User: Which surface of the bacterial large ribosomal subunit protein bL17 does this 72-residue minibinder cover?

Target: MRHRQSGRQLNRNSSHRKAMFRNMTISLVEHELIRTTLPKAKELRGYAEPLITLAKNDSVANRRLAFDRVRNKAAVGKLFTELGPRYQARPGGYIRILKCGYRTGDKAPMAYVELVDRPEPESYDDAGEE

Starting binder: QKLDPEKFKEEPEPKPGPDSIVEVGDEEVEADGEKYYLIIFTFKNPKGEKVKLYKLFKDDKFLGSLAIIKPQ

The predicted pose of the binder on its target:
């Protein structure tokens, strides 16, 4: 049964932090390569990899669970239609983090975060011909 | 820079070009005693122009986006 907790439960930094990683996950799913600070990149891996594992088993229940985490229909769609199938045979390790120096202003350590085996863009785009 | 939530729109958002890497950052801001949260995407569009895309949130609710595009 439900149990009411005593004491203070407010954690405003946690709410903003969840929104940050939710949107970083959406961006990683959409673009498959992003750049951010190294600490955020490391934490993003722990946030994003379970979603890819979840997407390997496409069901209504699993889509609902993924939507509860990312709150973005397009991202859930891509997770289950593209990423789940792409990584079906890989037991884990879908995300690569590559250190890429320091940001000049605040000296933050930076990193690229990419999906392994992501499709490489074509060297030209014939589809844009008039 | 004064935050004006009324200037944030939900679409369309500019998209990064094929060779552009999206940088993701965040910022906590206040306007008129209310706390807001920005997620900031920095990238180049297909024309090579630098874009900052701001997504505005309040209490985990998305309120809209605003894009600033600087020509090359």
């Amino acid at each position: 049964m439900r149990h009411r907790q005593s004491g203070r439960q407010l954690n405003r930094n946690s709410s903003h932090r969840k929104a940050m990683f939710r949107n970083m996950t959406i961006s990683l799913v959409e673009h498959e390569l992003i750049r951010t600070t190294l600490p955020k990149a490391k934490e993003l891996r722990g946030y994003a990899e379970p979603l890819i594992t979840l997407a390997k088993n496409d069901s209504v229940a699993n889509r609902r669970l993924a939507f509860d985490r990312v709150r973005n229909k397009a991202a859930v769609g891509k997770l289950f239609t593209e990423l789940g199938p792409r990584y079906q045979a890989r037991p884990g390790g879908y995300i690569r983090i590559l250190k890429c120096g320091y940001r000049t202003g605040d000296k933050a350590p930076m990193a690229y975060v990419e999906l392994v085996d992501r499709p490489e863009p074509e060297s030209y785009d014939d589809a844009g011909e008039e | 820079q004064k935050l004006d939530p009324e200037k944030f729109k939900e679409e369309p958002e500019p998209k990064p070009g094929p060779d552009s890497i999206v940088e993701v950052g965040d910022e906590e801001v206040e306007a008129d005693g209310e706390k807001y949260y920005l997620i900031i995407f920095t990238f180049k569009n297909p024309k090579g122009e630098k874009v900052k895309l701001y997504k505005l949130f309040k209490d985990d609710k998305f309120l809209g986006s605003l894009a600033i595009i600087k020509p090359q």

Model: It covers a helical face bearing target H16, M20 and N23, and the neighbouring strand from L33 to T36, with the basic R22, K40 and R103 around them. All structures and outcomes here come from computation, and none reflects a measured affinity.

User: What does Y37R do in the binder's second strand?

Model: It is predicted to weaken binding. Binder Y37 rests against target H16 and M20, a patch that probably suits a charged side chain poorly, though the variant has no reliable pose to confirm this. The start remains the running best.

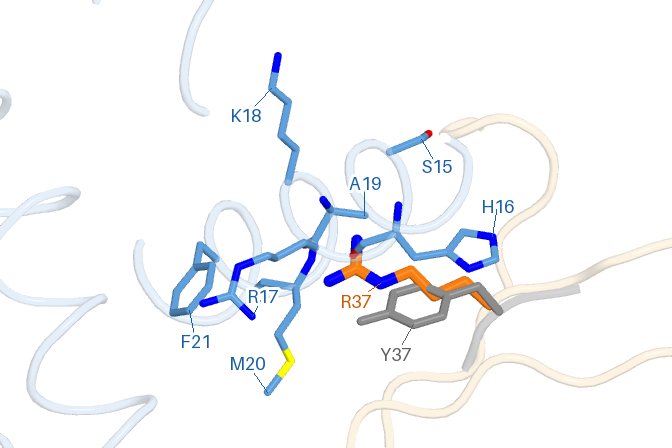
Y37R overlaid on the earlier pose, with the old side chain gray, the new one orange and target residues, including H16 and M20, blue. Each close-up shows one of several predicted models, with close polar atoms joined by dashes; the text goes by what most predictions agree on, which may be fewer bonds.

User: What about D26I, I39V and D60L together?

Model: This design ranks worse. Binder D26 and D60 form salt bridges with target K40 and R22, while binder I39 touches target M20 and N23. The new contacts are uncertain, but hydrophobic replacements cannot keep those charge pairs, and valine offers less packing surface.

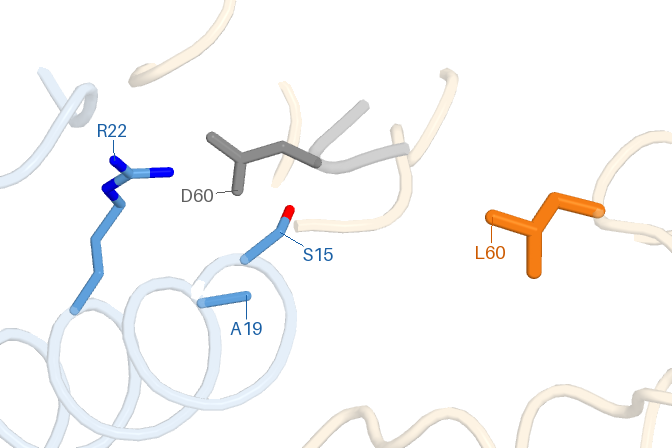
D60L overlaid on the earlier pose, near target S15, A19 and R22.

User: And F41M, F57V and D60T?

Model: They are predicted to destabilize the complex. Binder F41 grazes target N23 and S27, binder F57 leans on N23, and binder D60 pairs with target R22. Removing two rings and a charge may thin this side of the interface, although no dependable pose emerges.

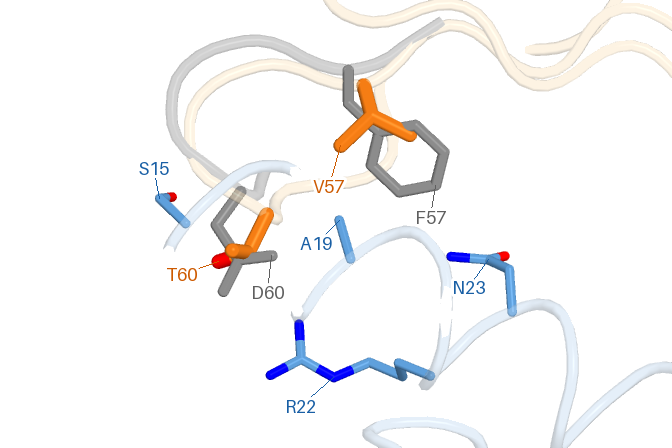
D60T and F57V superimposed on the earlier pose, beside target A19, R22 and N23.

User: How does Y37L fare?

Model: It is predicted to strengthen binding greatly. Binder L37 meets target H16 and M20 just as tyrosine does, so the contacts alone do not explain the gain. A compact aliphatic side chain plausibly fits there more comfortably than a phenol ring. This becomes the running best.

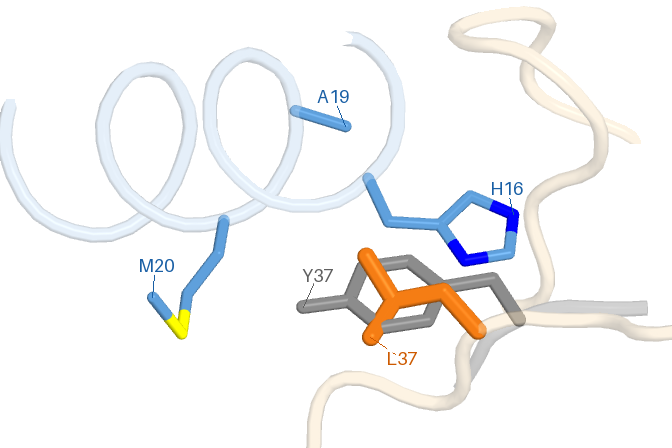
Y37L with target H16, A19 and M20.

User: What happens on adding K15D, P16I and D26P?

Model: The design ranks far worse. In the running best, binder K15 pairs with target E30, binder P16 sits against target H31, and binder D26 engages target M20 and K40. With the variant's placement unresolved, charge repulsion, a looser loop and a proline in the first strand are all possible causes.

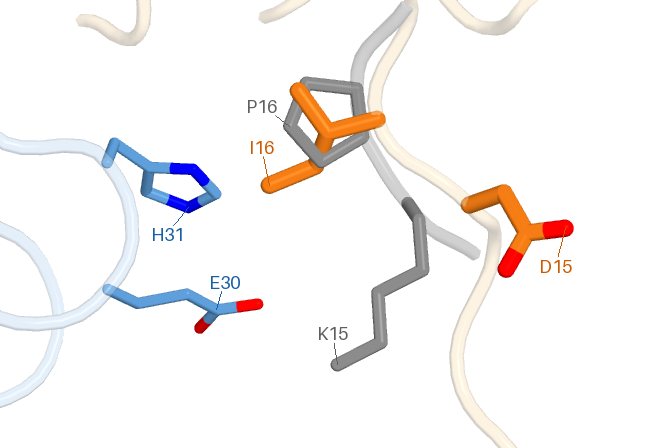
P16I and K15D laid over the earlier pose, by target E30 and H31.

User: What is the effect of E23K with F57V?

Model: The pair is predicted to be very damaging, and no convincing complex results. Binder E23, in the first strand, bridges to target R35 and R103 and touches M110, so lysine would probably be repelled. Valine may also fall short of target A19 and N23, which binder F57 reaches.

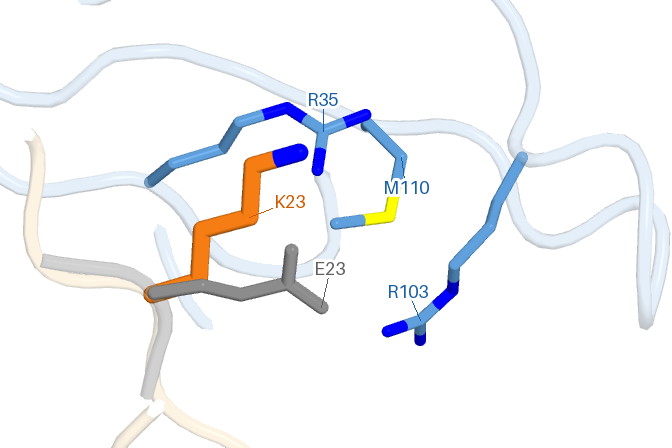
E23K overlaid on the earlier pose, among target R35, R103 and M110.

User: How about P12Y, V24I and D26S?

Model: This is expected to be a much weaker binder. Binder P12 has no lasting target contact, while V24 nestles against target M24 and I34. Serine gives up the charge that binder D26 offers target K40, a plausible cost, but the pose is uncertain and the swaps cannot be separated.

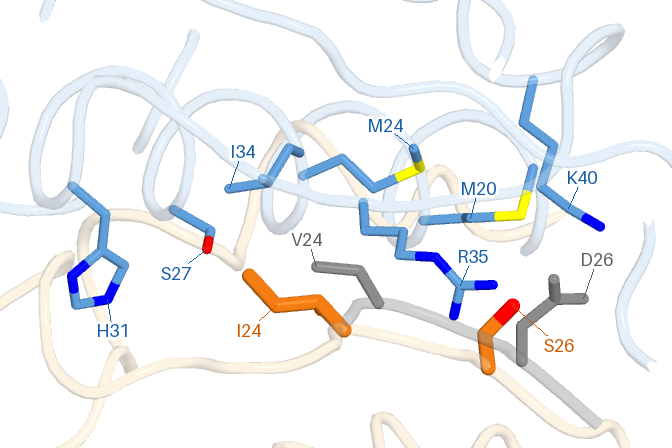
V24I and D26S set on the earlier pose, with target M20, M24, I34 and K40.

User: And I21L, D26P and D60L?

Model: Together they are predicted to weaken binding sharply. Binder loop residue I21 lies on target L33, I34 and Y112, and leucine changes its shape while staying hydrophobic. The other swaps remove the partners of target K40 and R22, which may matter more, though the new geometry is unreliable.

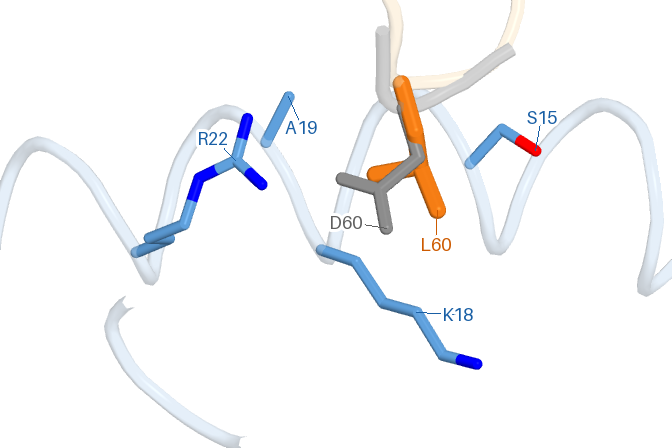
D60L near target S15, K18, A19 and R22.

User: What does E6S do alone?

Model: It ranks far worse. Binder E6 sits in a loop without a persistent target contact, and the variant cannot be placed with confidence, so contacts do not explain the result. An effect on the fold or on long-range attraction is only a guess.

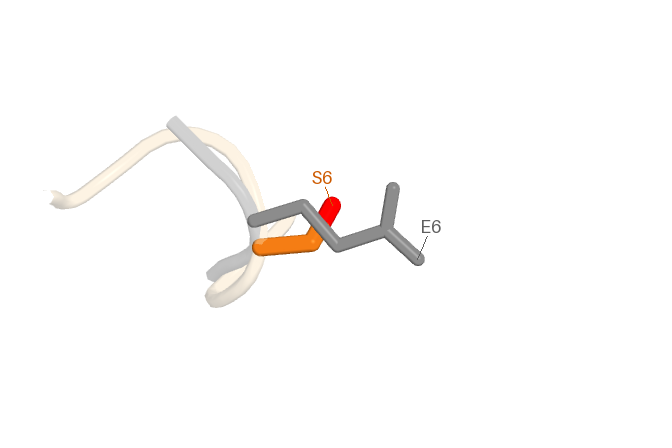
E6S overlaid on the earlier pose, with no target residue close enough to draw.

User: What about E28D, K35R and F57I?

Model: The combination is predicted to be advantageous. Binder residue 28 trades a hydrogen bond to target H16 for packing against N11. The new binder R35 brushes target L10 as well as H16. Binder I57 keeps target A19 but loses N23, and binder I39 loses target M20. No single swap can take credit for this mixed rearrangement, and all three join Y37L in the running best.

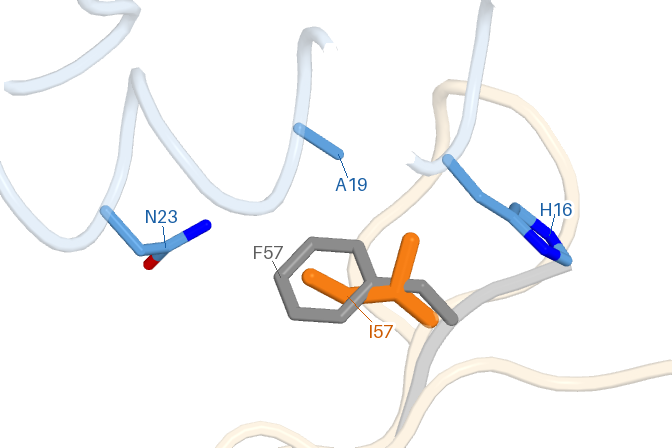
F57I with target H16, A19 and N23.

User: How do I21H, D26A and D28P compare with that?

Model: They are predicted to destabilize the complex severely, leaving no trustworthy pose. Histidine brings polarity to the patch of target L33, I34 and Y112, and alanine cannot pair with target K40. Proline may also distort the binder's first strand where it meets target N11.

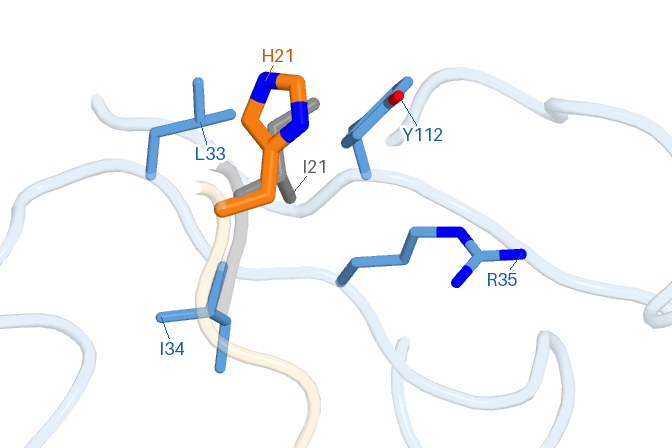
I21H with target L33, I34, R35 and Y112.

User: What comes of P18W, K58W and D59A?

Model: A much weaker binder is expected. Binder P18 and K58 only skim target P121 and H16, respectively, while binder D59 has a backbone hydrogen bond to that histidine. The bulky tryptophans may be hard to accommodate, or alanine may alter the loop, but the bound arrangement is unresolved.

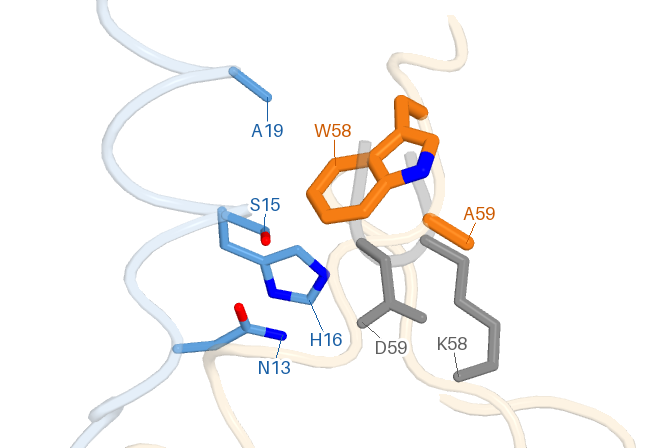
D59A and K58W superimposed on the earlier pose, near target N13, S15, H16 and A19.

User: And V24I with D59G?

Model: This pair is predicted to stabilize the complex. Like valine, binder I24 touches target M24 and I34 and makes backbone hydrogen bonds to target R35 and T36. Binder G59 retains the bond to target H16. Elsewhere, binder I39 regains target M20 and binder I57 leaves target A19.

Isoleucine may fill the hydrophobic space better, and glycine may relax the loop. The result also suggests that V24I alone does not account for the earlier drop with P12Y and D26S. Both swaps enter the running best.

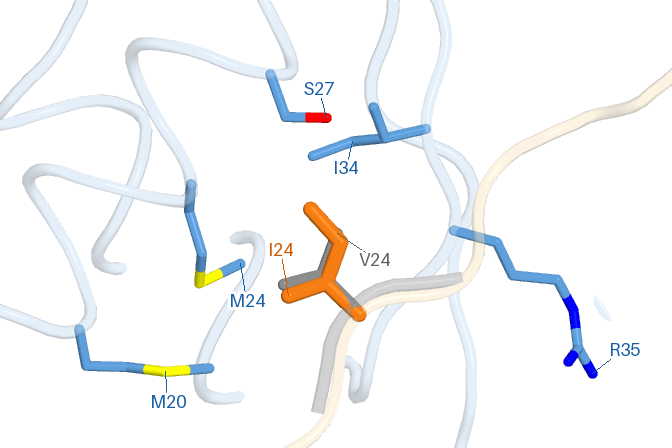
V24I with target M20, M24, I34 and R35.

User: What do P16S, D28W and E30Y do?

Model: The design ranks far worse and lacks a credible pose. Serine removes the proline ring that rests on target H31. Binder D28 and E30 have no stable contacts in the running best, so any cost there might come from added bulk or lost negative charge.

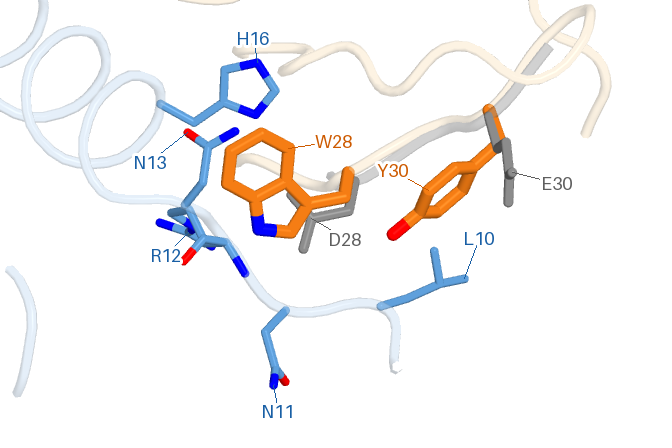
Binder D28W and E30Y laid over the earlier pose, by target N11, R12, N13 and H16.

User: How about I21S, I24V and D26S?

Model: These are predicted to be highly damaging. Although the new contacts are unclear, the serines presumably sacrifice packing against target L33, I34 and Y112 and the salt bridge to K40. I24V restores a residue present in earlier running bests, making it a less likely main cause.

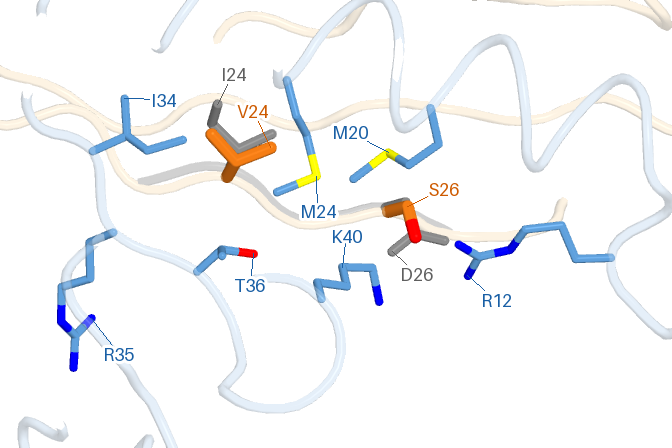
I24V and D26S overlaid on the earlier pose, with target M20, M24, I34 and K40.

User: What happens with D19H, V22I and D28W?

Model: They are predicted to weaken binding. Binder I22 preserves valine's contact with target H31 and backbone pairing with target R35. Where the aspartates have no steady partners, binder H19 reaches target Y124 and binder W28 meets target N13 and H16. However, binder L37 loses target M20. That loss, or the removal of two negative charges, may outweigh the added contacts.

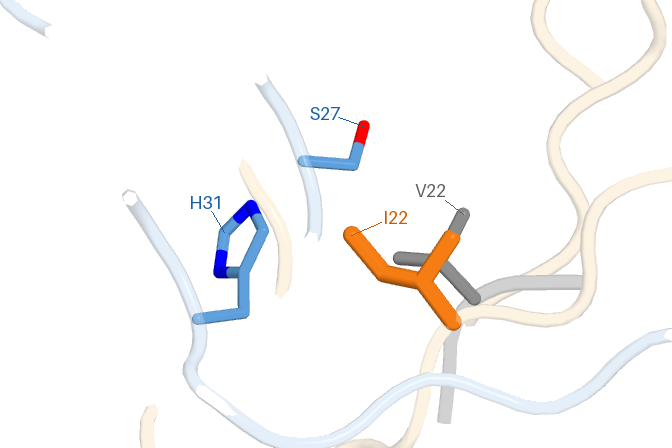
V22I with target S27 and H31.

User: And I24N, D28N and K58R?

Model: This design ranks far worse. Binder N24 keeps target M24 and the backbone pairing with target R35, but loses I34 and the bond to T36. Binder N28 and R58 merely graze target H16. The binder shifts, and its D60 parts from target R22. A polar side chain in a hydrophobic site is the likeliest cause, though it is not isolated.

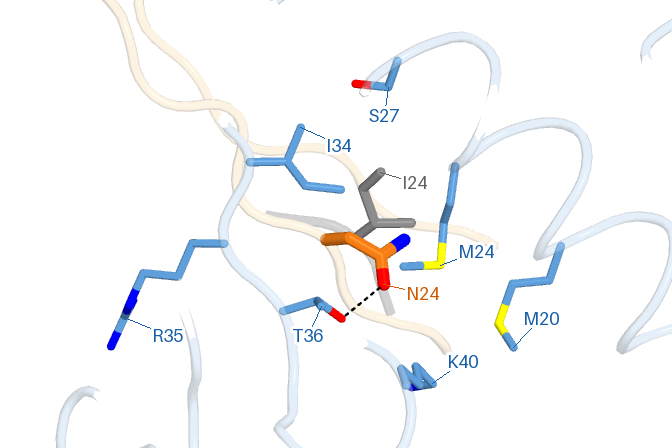
I24N with target M24, I34, R35 and T36.

User: Which design is best overall, and what does this target want?

Model: The best carries V24I, E28D, K35R, Y37L, F57I and D59G. It ranks far better than the start, and its predicted interface is confident.

Its sequence is: QKLDPEKFKEEPEPKPGPDSIVEIGDEDVEADGERYLLIIFTFKNPKGEKVKLYKLIKGDKFLGSLAIIKPQ

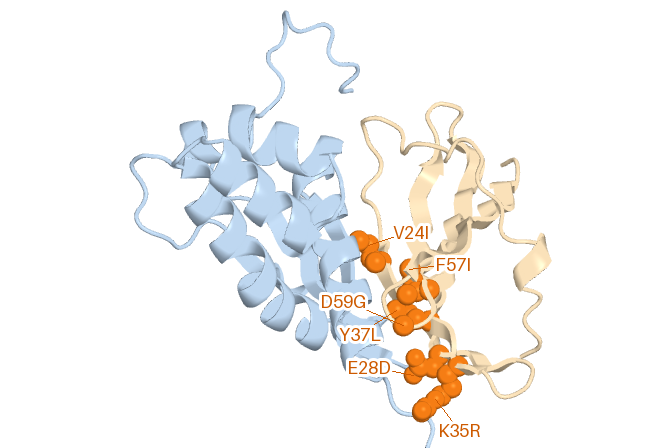
The whole final complex, with the target pale blue, the binder pale orange and side chains that differ from the start as orange spheres.

The predictions favor a binder whose backbone at positions 22 and 24 pairs with the target strand at R35. Hydrophobic side chains support this pairing: binder I21 on target L33, I34 and Y112, binder I24 on target M24 and I34, and binder P16 and V22 on target H31. Aliphatic binder L37 and I39 cover the helix around target M20, and leucine over tyrosine or arginine at 37 is the clearest single preference.

Around that core, the favored designs match charges: binder E23 with target R35 and R103, binder D26 with target K40, binder D60 with target R22, and binder K15 with target E30. The predictions argue against removing or reversing these charges, putting polar residues at binder 21 or 24, or introducing proline into the first strand, though that evidence comes from combined swaps. They also favor keeping binder E6, despite its lack of a steady contact.